Changing a minibinder against a bacterial secondary thiamine-phosphate synthase

We start with a 78-residue minibinder that lays its second and third helices across loops and strands of its target, a bacterial secondary thiamine-phosphate synthase enzyme. The structures are computer models, so every effect on binding is a prediction, not a measurement.

The target sequence: MKSILSRQGIETARDSEVIDITDVVKSVVAESGVQDGVVYVTTMHTTTGIMVNEGLTDVEDDILSMLERVSPEIGDYRHQRFLPSDGQMAVNSISHQRSHLTGIQVVFPIVNGSMVMGGRQTIYFAEFDGPLYREYVVHILGV

The starting design: GVSIYPIRREYADTLAVADAREQFRAARRLVKKLNLLIPQVKREDGGTRDGQRLVRQMKAVQLDAFVLFKNLNKALRQ

Backbone model:
Amino acid sequence: MKSILSRQGIETARDSEVIDITDVVKSVVAESGVQDGVVYVTTMHTTTGIMVNEGLTDVEDDILSMLERVSPEIGDYRHQRFLPSDGQMAVNSISHQRSHLTGIQVVFPIVNGSMVMGGRQTIYFAEFDGPLYREYVVHILGV
Amino acid sequence: GVSIYPIRREYADTLAVADAREQFRAARRLVKKLNLLIPQVKREDGGTRDGQRLVRQMKAVQLDAFVLFKNLNKALRQ
């Protein structure tokens, strides 16, 4: 049983965006040498997400538009204040909400050294509070 | 190094934005920028009189931008 954890850096360019990380994840799986197991893809932040959806721009736009409707940019949010604990001025409640809705992790089986994915599945790193340098982990368990 | 002049300029530019939604976004961006810059200046220059003054100046601008952000948020909720 191997446990292999790979830390990935990613620079985001916009306030909100989704970035296709499928090929990075596939490369980490291939380099691991794990033949049968599971890969976990997990963001390290509370204002980002990991999601799987169809790799089409119109679907991406519709998902971001949906998040705007559920967590609107304009709103009476309690997380809009000075934070005495670290001296930050909180203005990003929607970013936390969108992270909560999207989720922080996806998982895929590994069989015969390859990820088991549907033909229309794309793995995204979702930024909700960018642009920032971000981290996510690719964690592989198996043989 | 970090200078107060570009920061004060950005705040002045924010006040000049005509569209309320864009002004709200500009104010939020300035608050977020200062959330990153203030700790950086504290770490790098916080032991000096000049660095401590810069931190106070940056916090003053951040508060003004945050108040603008809050006021625009309230107006835009209508």

From helix 2, Arg21, Arg25 and Arg28 form salt bridges with the target's Glu73, and Lys32 forms one with its Asp129. Val31, along with Phe66 from helix 3, rests on the target's Met89 and Val91, while Phe24, Leu76 and Arg77 gather around its Ile74. This design is our first reference, the best so far, on which the next mutant is built.

Swap in Arg29Met + Pro39Arg and the binder is predicted to bind more strongly. On helix 2, Arg29 had no lasting contact and Pro39 only grazed the target's Gln88. Now methionine lies against the target's Pro131, arginine hydrogen-bonds to Gln88, and Lys32 gains a salt bridge to the target's Asp15. These gains seem to outweigh some losses nearby, and the mutant becomes the reference.

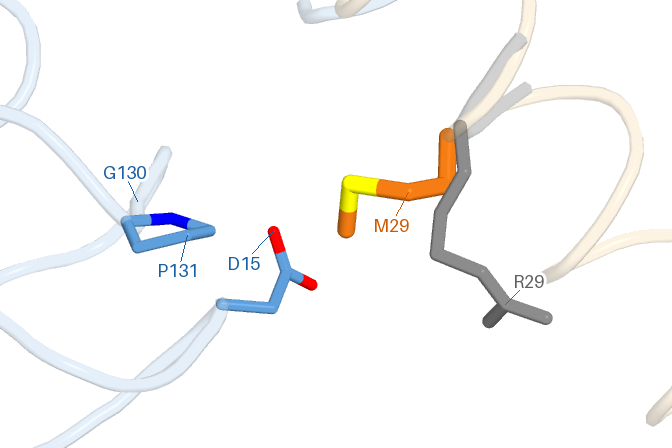
Arg29Met near the target's Asp15, Gly130 and Pro131, with the old side chain gray, the new one orange and target residues blue. The close-ups each come from a single predicted structure, whose polar contacts are dashed; some don't hold up in repeat predictions, and the text doesn't count them.

Relative to the reference, Val31Ala + Phe66Tyr makes the modeled interaction much weaker. Tyrosine keeps the old ring's contacts and adds a hydrogen bond to the target's Gln80 backbone, but alanine gives up valine's hold on the target's Val91 and hardly reaches Met89. Thinner hydrophobic packing may be the cost, though tyrosine could contribute.

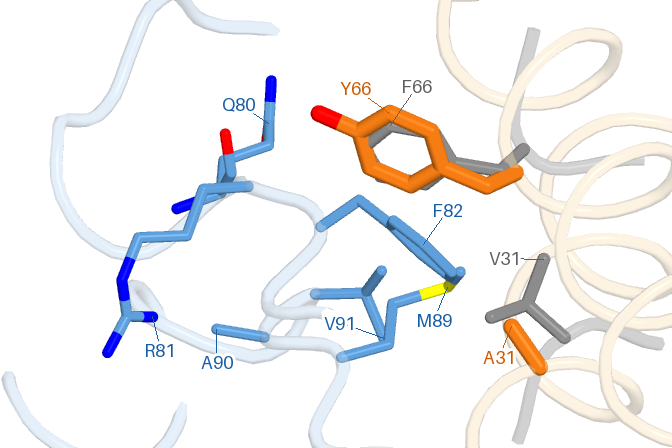
Val31Ala and Phe66Tyr beside the target's Gln80, Met89 and Val91.

Benchmarked against the reference, Asn35Ser + Asn73Leu ranks far lower for predicted binding. Serine hydrogen-bonds to the target's Gln88 but loses asparagine's packing and its bond to the Met89 backbone. On helix 3, leucine offers only packing where Asn73 bonded to the target's Gly75 backbone and Gln80. Both amides may supply bonds that are hard to replace.

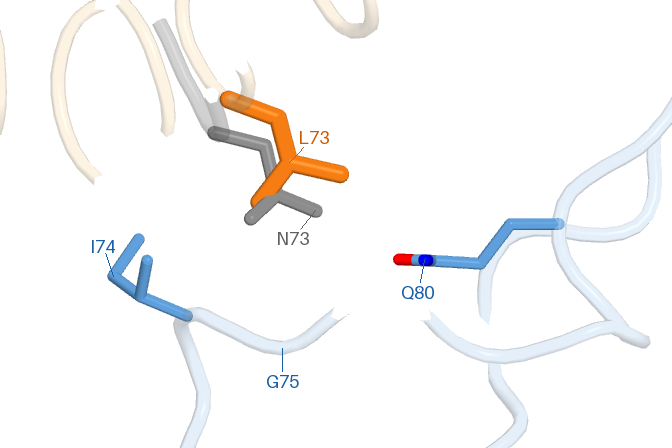
Asn73Leu with the target's Ile74, Gly75 and Gln80.

Put in Phe24Asn + Arg25Asn and we get a much weaker binder in the model. Phe24 covered the target's Glu73 and Ile74, and Arg25 paired with the Glu73 charge. The short, neutral asparagines only brush this loop, probably leaving it too exposed.

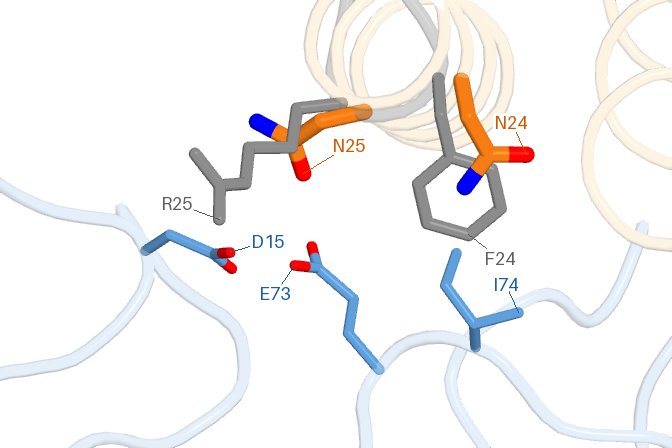
Phe24Asn and Arg25Asn facing the target's Asp15, Glu73 and Ile74.

Arg28Ile + Asn35Tyr greatly weakens the predicted interaction. In the reference, Arg28 forms a salt bridge with the target's Asp15 and leans on its Val91; isoleucine has no charge and little reach. Tyrosine touches the target's Gln88 but drops the Met89 backbone bond. Either loss could matter.

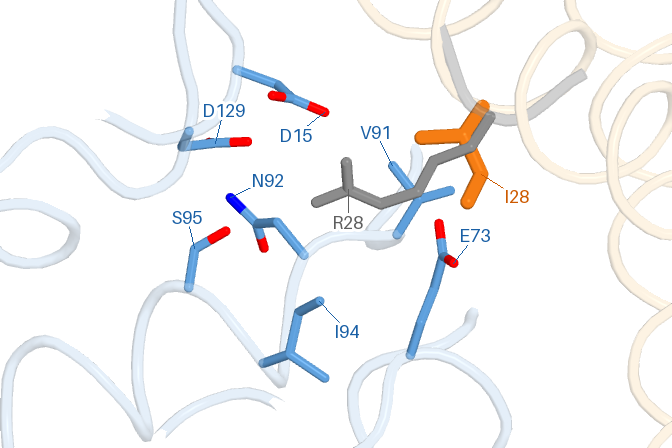
Arg28Ile among the target's Asp15, Glu73 and Val91.

Against the reference, Arg25Tyr + Asn35Thr places far lower for computed binding. Tyrosine scarcely meets the target's Glu73, where arginine made a salt bridge, and threonine makes no lasting contact. Like serine and tyrosine at 35, it misses the target's Met89 backbone, which suggests asparagine has the length and geometry for that bond.

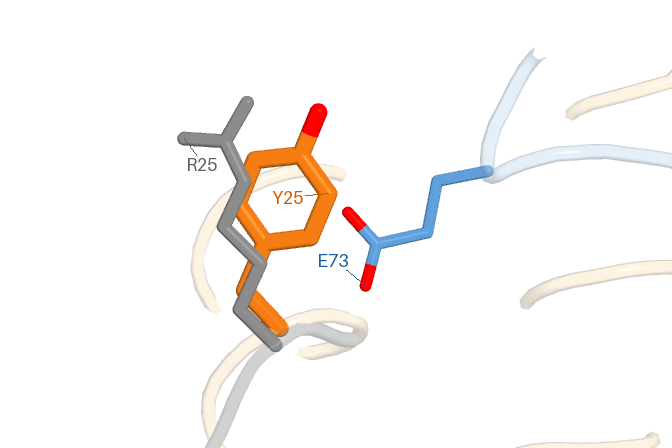
Arg25Tyr next to the target's Glu73.

Swap in Gln62Met + Phe69Gln and the binder is expected to bind about as well as the reference. On helix 3, methionine rests on the target's Met89 just as glutamine did. Position 69 exchanges ring packing on the target's Gln80 and Val91 for a hydrogen bond to Gln80, perhaps an even trade. We keep the reference.

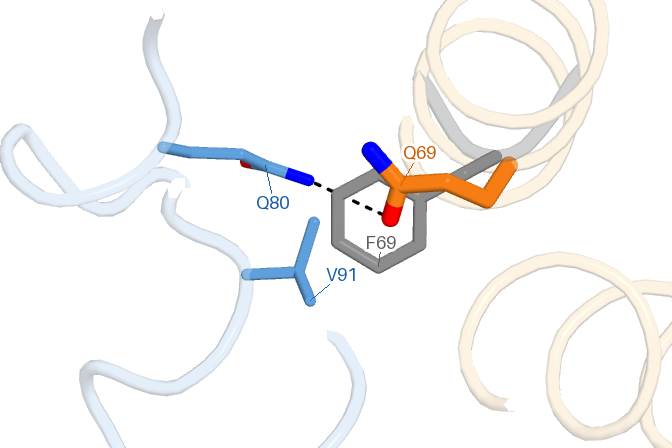
Phe69Gln alongside the target's Gln80 and Val91.

With Phe24Trp + Phe66Leu, the modeled interaction becomes much weaker. Tryptophan touches the same target residues as Phe24. Leucine at 66 keeps the target's Arg81 and Met89 but lets go of Gln80 and Val91, so this patch may need a broad ring to span it.

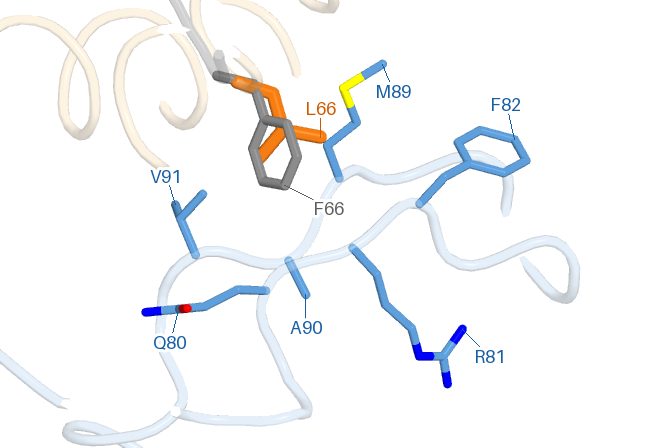
Phe66Leu over the target's Gln80, Arg81, Met89 and Val91.

The Phe24Leu + Phe66His mutant ranks far below the reference for predicted binding. Leucine retains the target's Ile74 but not Glu73, and histidine holds only the target's Met89. A smaller, more polar ring seems a poor substitute at 66, although the two changes aren't separated here.

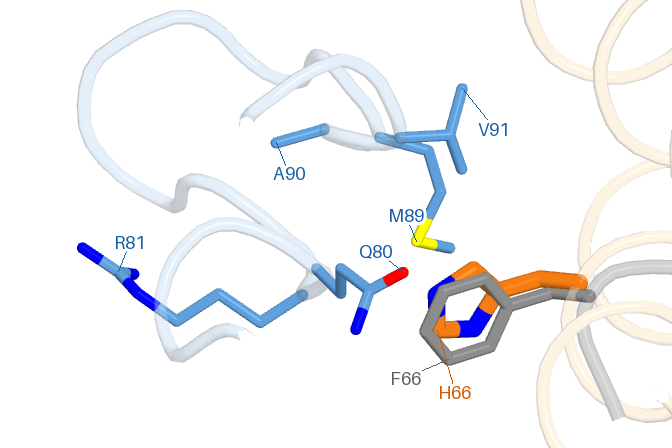
Phe66His near the target's Gln80, Arg81, Met89 and Val91.

Introduce Gln62Arg + Val67Arg and the binder comes out stronger in the model. Arg62 preserves glutamine's packing on the target's Met89 and also reaches the Gly87 backbone with a hydrogen bond. Position 67 has no lasting contact before or after, and Arg39 loses its bond to the target's Gln88. The new backbone bond is a plausible explanation, and both changes enter the reference.

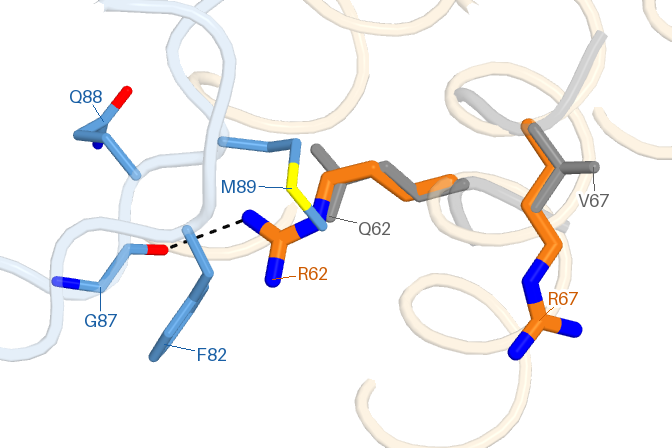
Gln62Arg and Val67Arg, shown with the target's Gly87, Gln88 and Met89.

Relative to this reference, Arg21Lys + Val31Met + Leu36Tyr + Phe69Asn makes the predicted interaction far weaker. Methionine keeps valine's partners, but lysine loses the salt bridge to the target's Glu73. Tyrosine leaves the target's Leu132, and asparagine leaves its Gln80 and Val91. With losses so scattered, we can't single out one change.

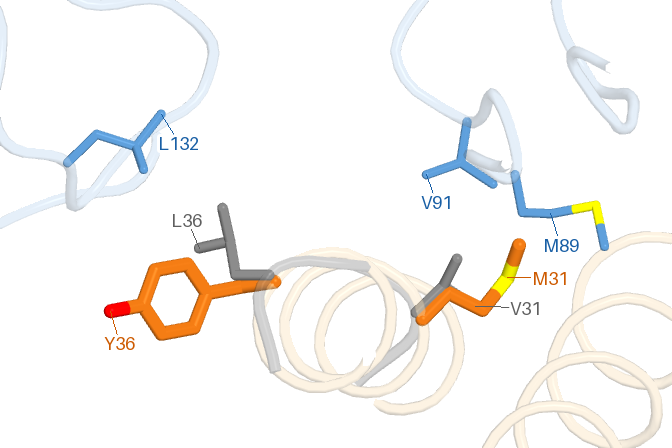
Val31Met and Leu36Tyr with the target's Met89, Val91 and Leu132.

Benchmarked against the reference, Phe24Leu + Arg25His + Lys59Gln + Asp64Asn ranks higher for computed binding. Leucine stays on the target's Glu73 but leaves Ile74. Histidine replaces the Glu73 salt bridge with a hydrogen bond and also lies against the target's Asp15, while Arg28 takes over from Arg21 in pairing with Glu73. Positions 59 and 64 make no lasting contact either way.

The rearrangement may fit these acidic loops better. Since Phe24Leu appears here too, the earlier drop more likely came from Phe66His. We carry all four changes forward as the reference.

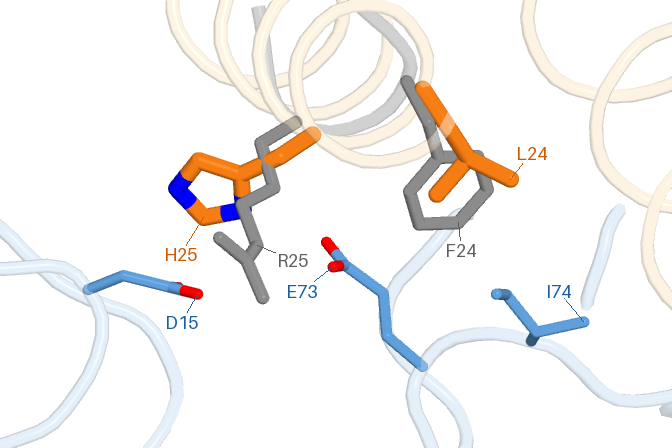
Phe24Leu and Arg25His beside the target's Asp15, Glu73 and Ile74.

Swap in Val31Trp + Asn73Tyr and predicted binding falls sharply. Valine sat on the target's Met89 and Val91, and asparagine bonded to its Gly75 backbone. Large rings might crowd both sites, but the mutant has no reliable modeled placement, so that remains a guess.

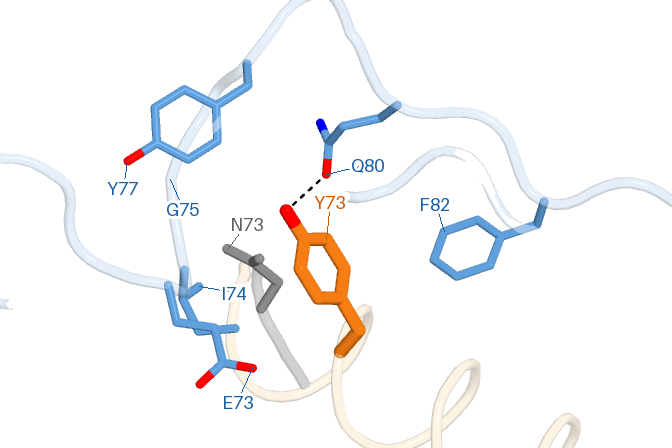
Asn73Tyr near the target's Ile74, Gly75 and Gln80.

His25Arg + Lys32Arg + Gly46Arg + Lys70Leu leaves the modeled interaction much weaker than the reference's. Arg25 regains its salt bridge to the target's Glu73 as Arg28 loses its own. Arg32 keeps lysine's contacts and adds a bond to the target's Asp129 backbone. Position 46, in a loop, stays off the interface, and 70 stays marginal. These contacts don't account for so large a drop.

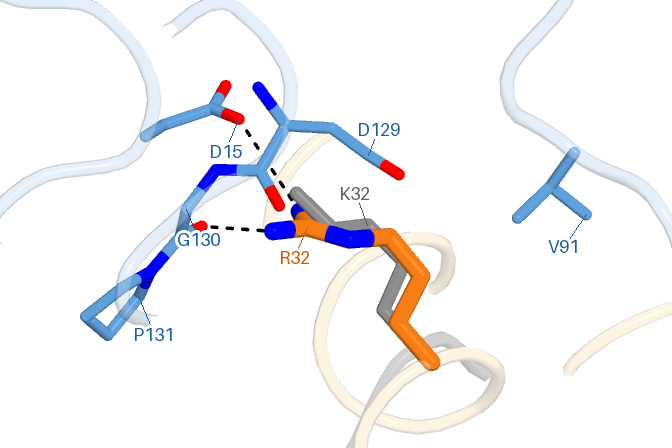
Lys32Arg among the target's Asp15, Asp129 and Gly130.

Compared with the reference, Arg62Phe + Leu76Ile ranks far lower for expected binding. Phenylalanine packs against the target's Phe82 and Met89 but cannot hydrogen-bond to Gly87, while isoleucine keeps leucine's contact with the target's Ile74. Glutamine and methionine at 62 also lacked that bond, so the ring's bulk may matter too: Val31 slips off Met89.

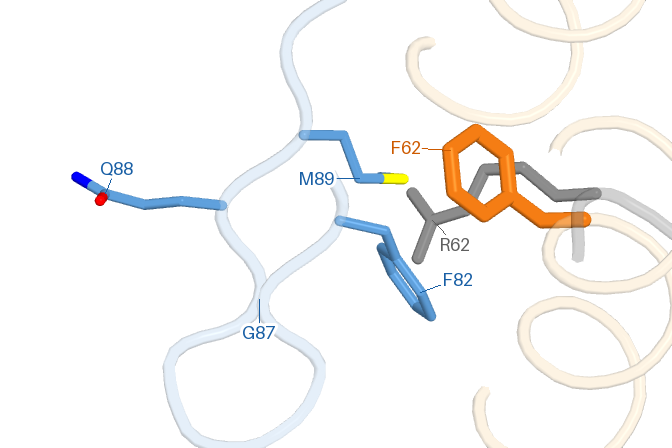
Arg62Phe by the target's Phe82, Gly87 and Met89.

Make Leu24Arg + His25Tyr and the binder is predicted to be much weaker. Where leucine simply packed, arginine adds a salt bridge and a backbone bond to the target's Glu73. Tyrosine, however, loses histidine's hold on Glu73 and only skims the target's Asp15. Both mutants with Tyr25 fare badly, suggesting it fits poorly here.

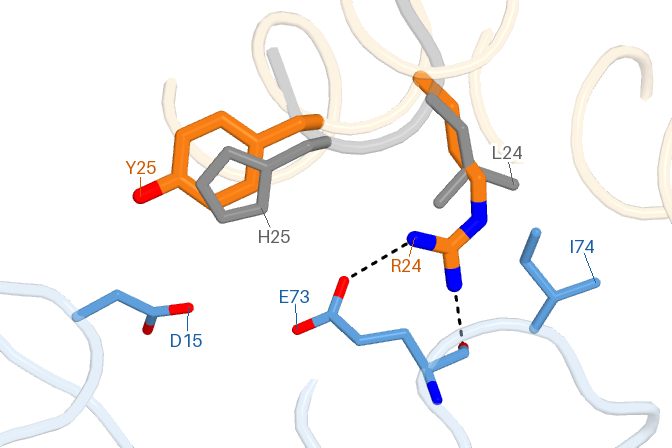
Leu24Arg and His25Tyr facing the target's Asp15, Glu73 and Ile74.

Relative to the reference, Arg21Leu + Lys32Asn + Lys70Thr + Arg77Glu makes the computed interaction far weaker. Lys32 bridged the target's Asp15 and Asp129, Arg21 touched its Ile74, Arg77 lay by its Asp76, and Lys70 was marginal. The mutant can't be placed with confidence, but stripping positive charge from a face that meets acidic loops is a likely cause.

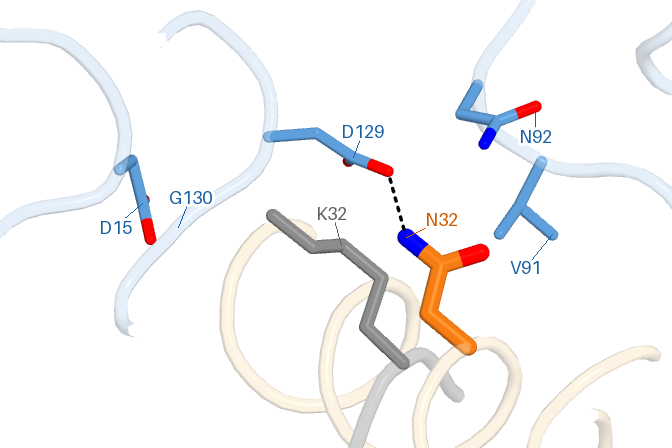
Lys32Asn near the target's Asp15, Val91 and Asp129.

The best design overall therefore carries Arg29Met + Pro39Arg, Gln62Arg + Val67Arg, and Phe24Leu + Arg25His + Lys59Gln + Asp64Asn. Its interface is modeled with confidence, and it is predicted to bind far better than the starting design.

Its sequence: GVSIYPIRREYADTLAVADAREQLHAARMLVKKLNLLIRQVKREDGGTRDGQRLVRQMQAVRLNAFRLFKNLNKALRQ

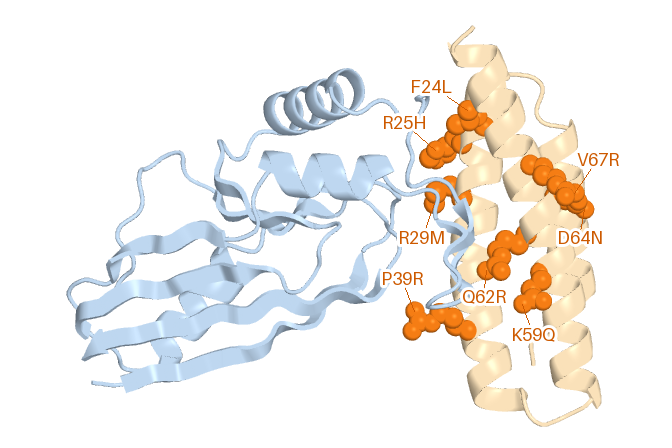
The whole final complex, with the target pale blue, the binder pale orange and side chains that differ from the start as orange spheres.

So what does this target want? Changes always came in groups, so these preferences are inferences. Facing the target's acidic Asp15, Glu73 and Asp129, the predictions favor positive Arg28 and Lys32, with a hydrogen-bonding His25 and hydrophobic Leu24 and Met29 alongside. Over its Met89 and Val91, they favor a compact Val31 and a broad, nonpolar Phe66, with Leu36 on its Leu132 and Leu76 on its Ile74. They also favor polar side chains that reach the target's backbone: Asn35 to Met89, Arg62 to Gly87 and Asn73 to Gly75. Position 69 seems to accept phenylalanine or glutamine.

The predictions argue against replacing Val31, Phe66 or those two asparagines, against tyrosine at 25 or phenylalanine at 62, and against removing several positive charges from the binding face. An added hydrogen bond or salt bridge is no guarantee of better predicted binding, especially when neighboring contacts are lost.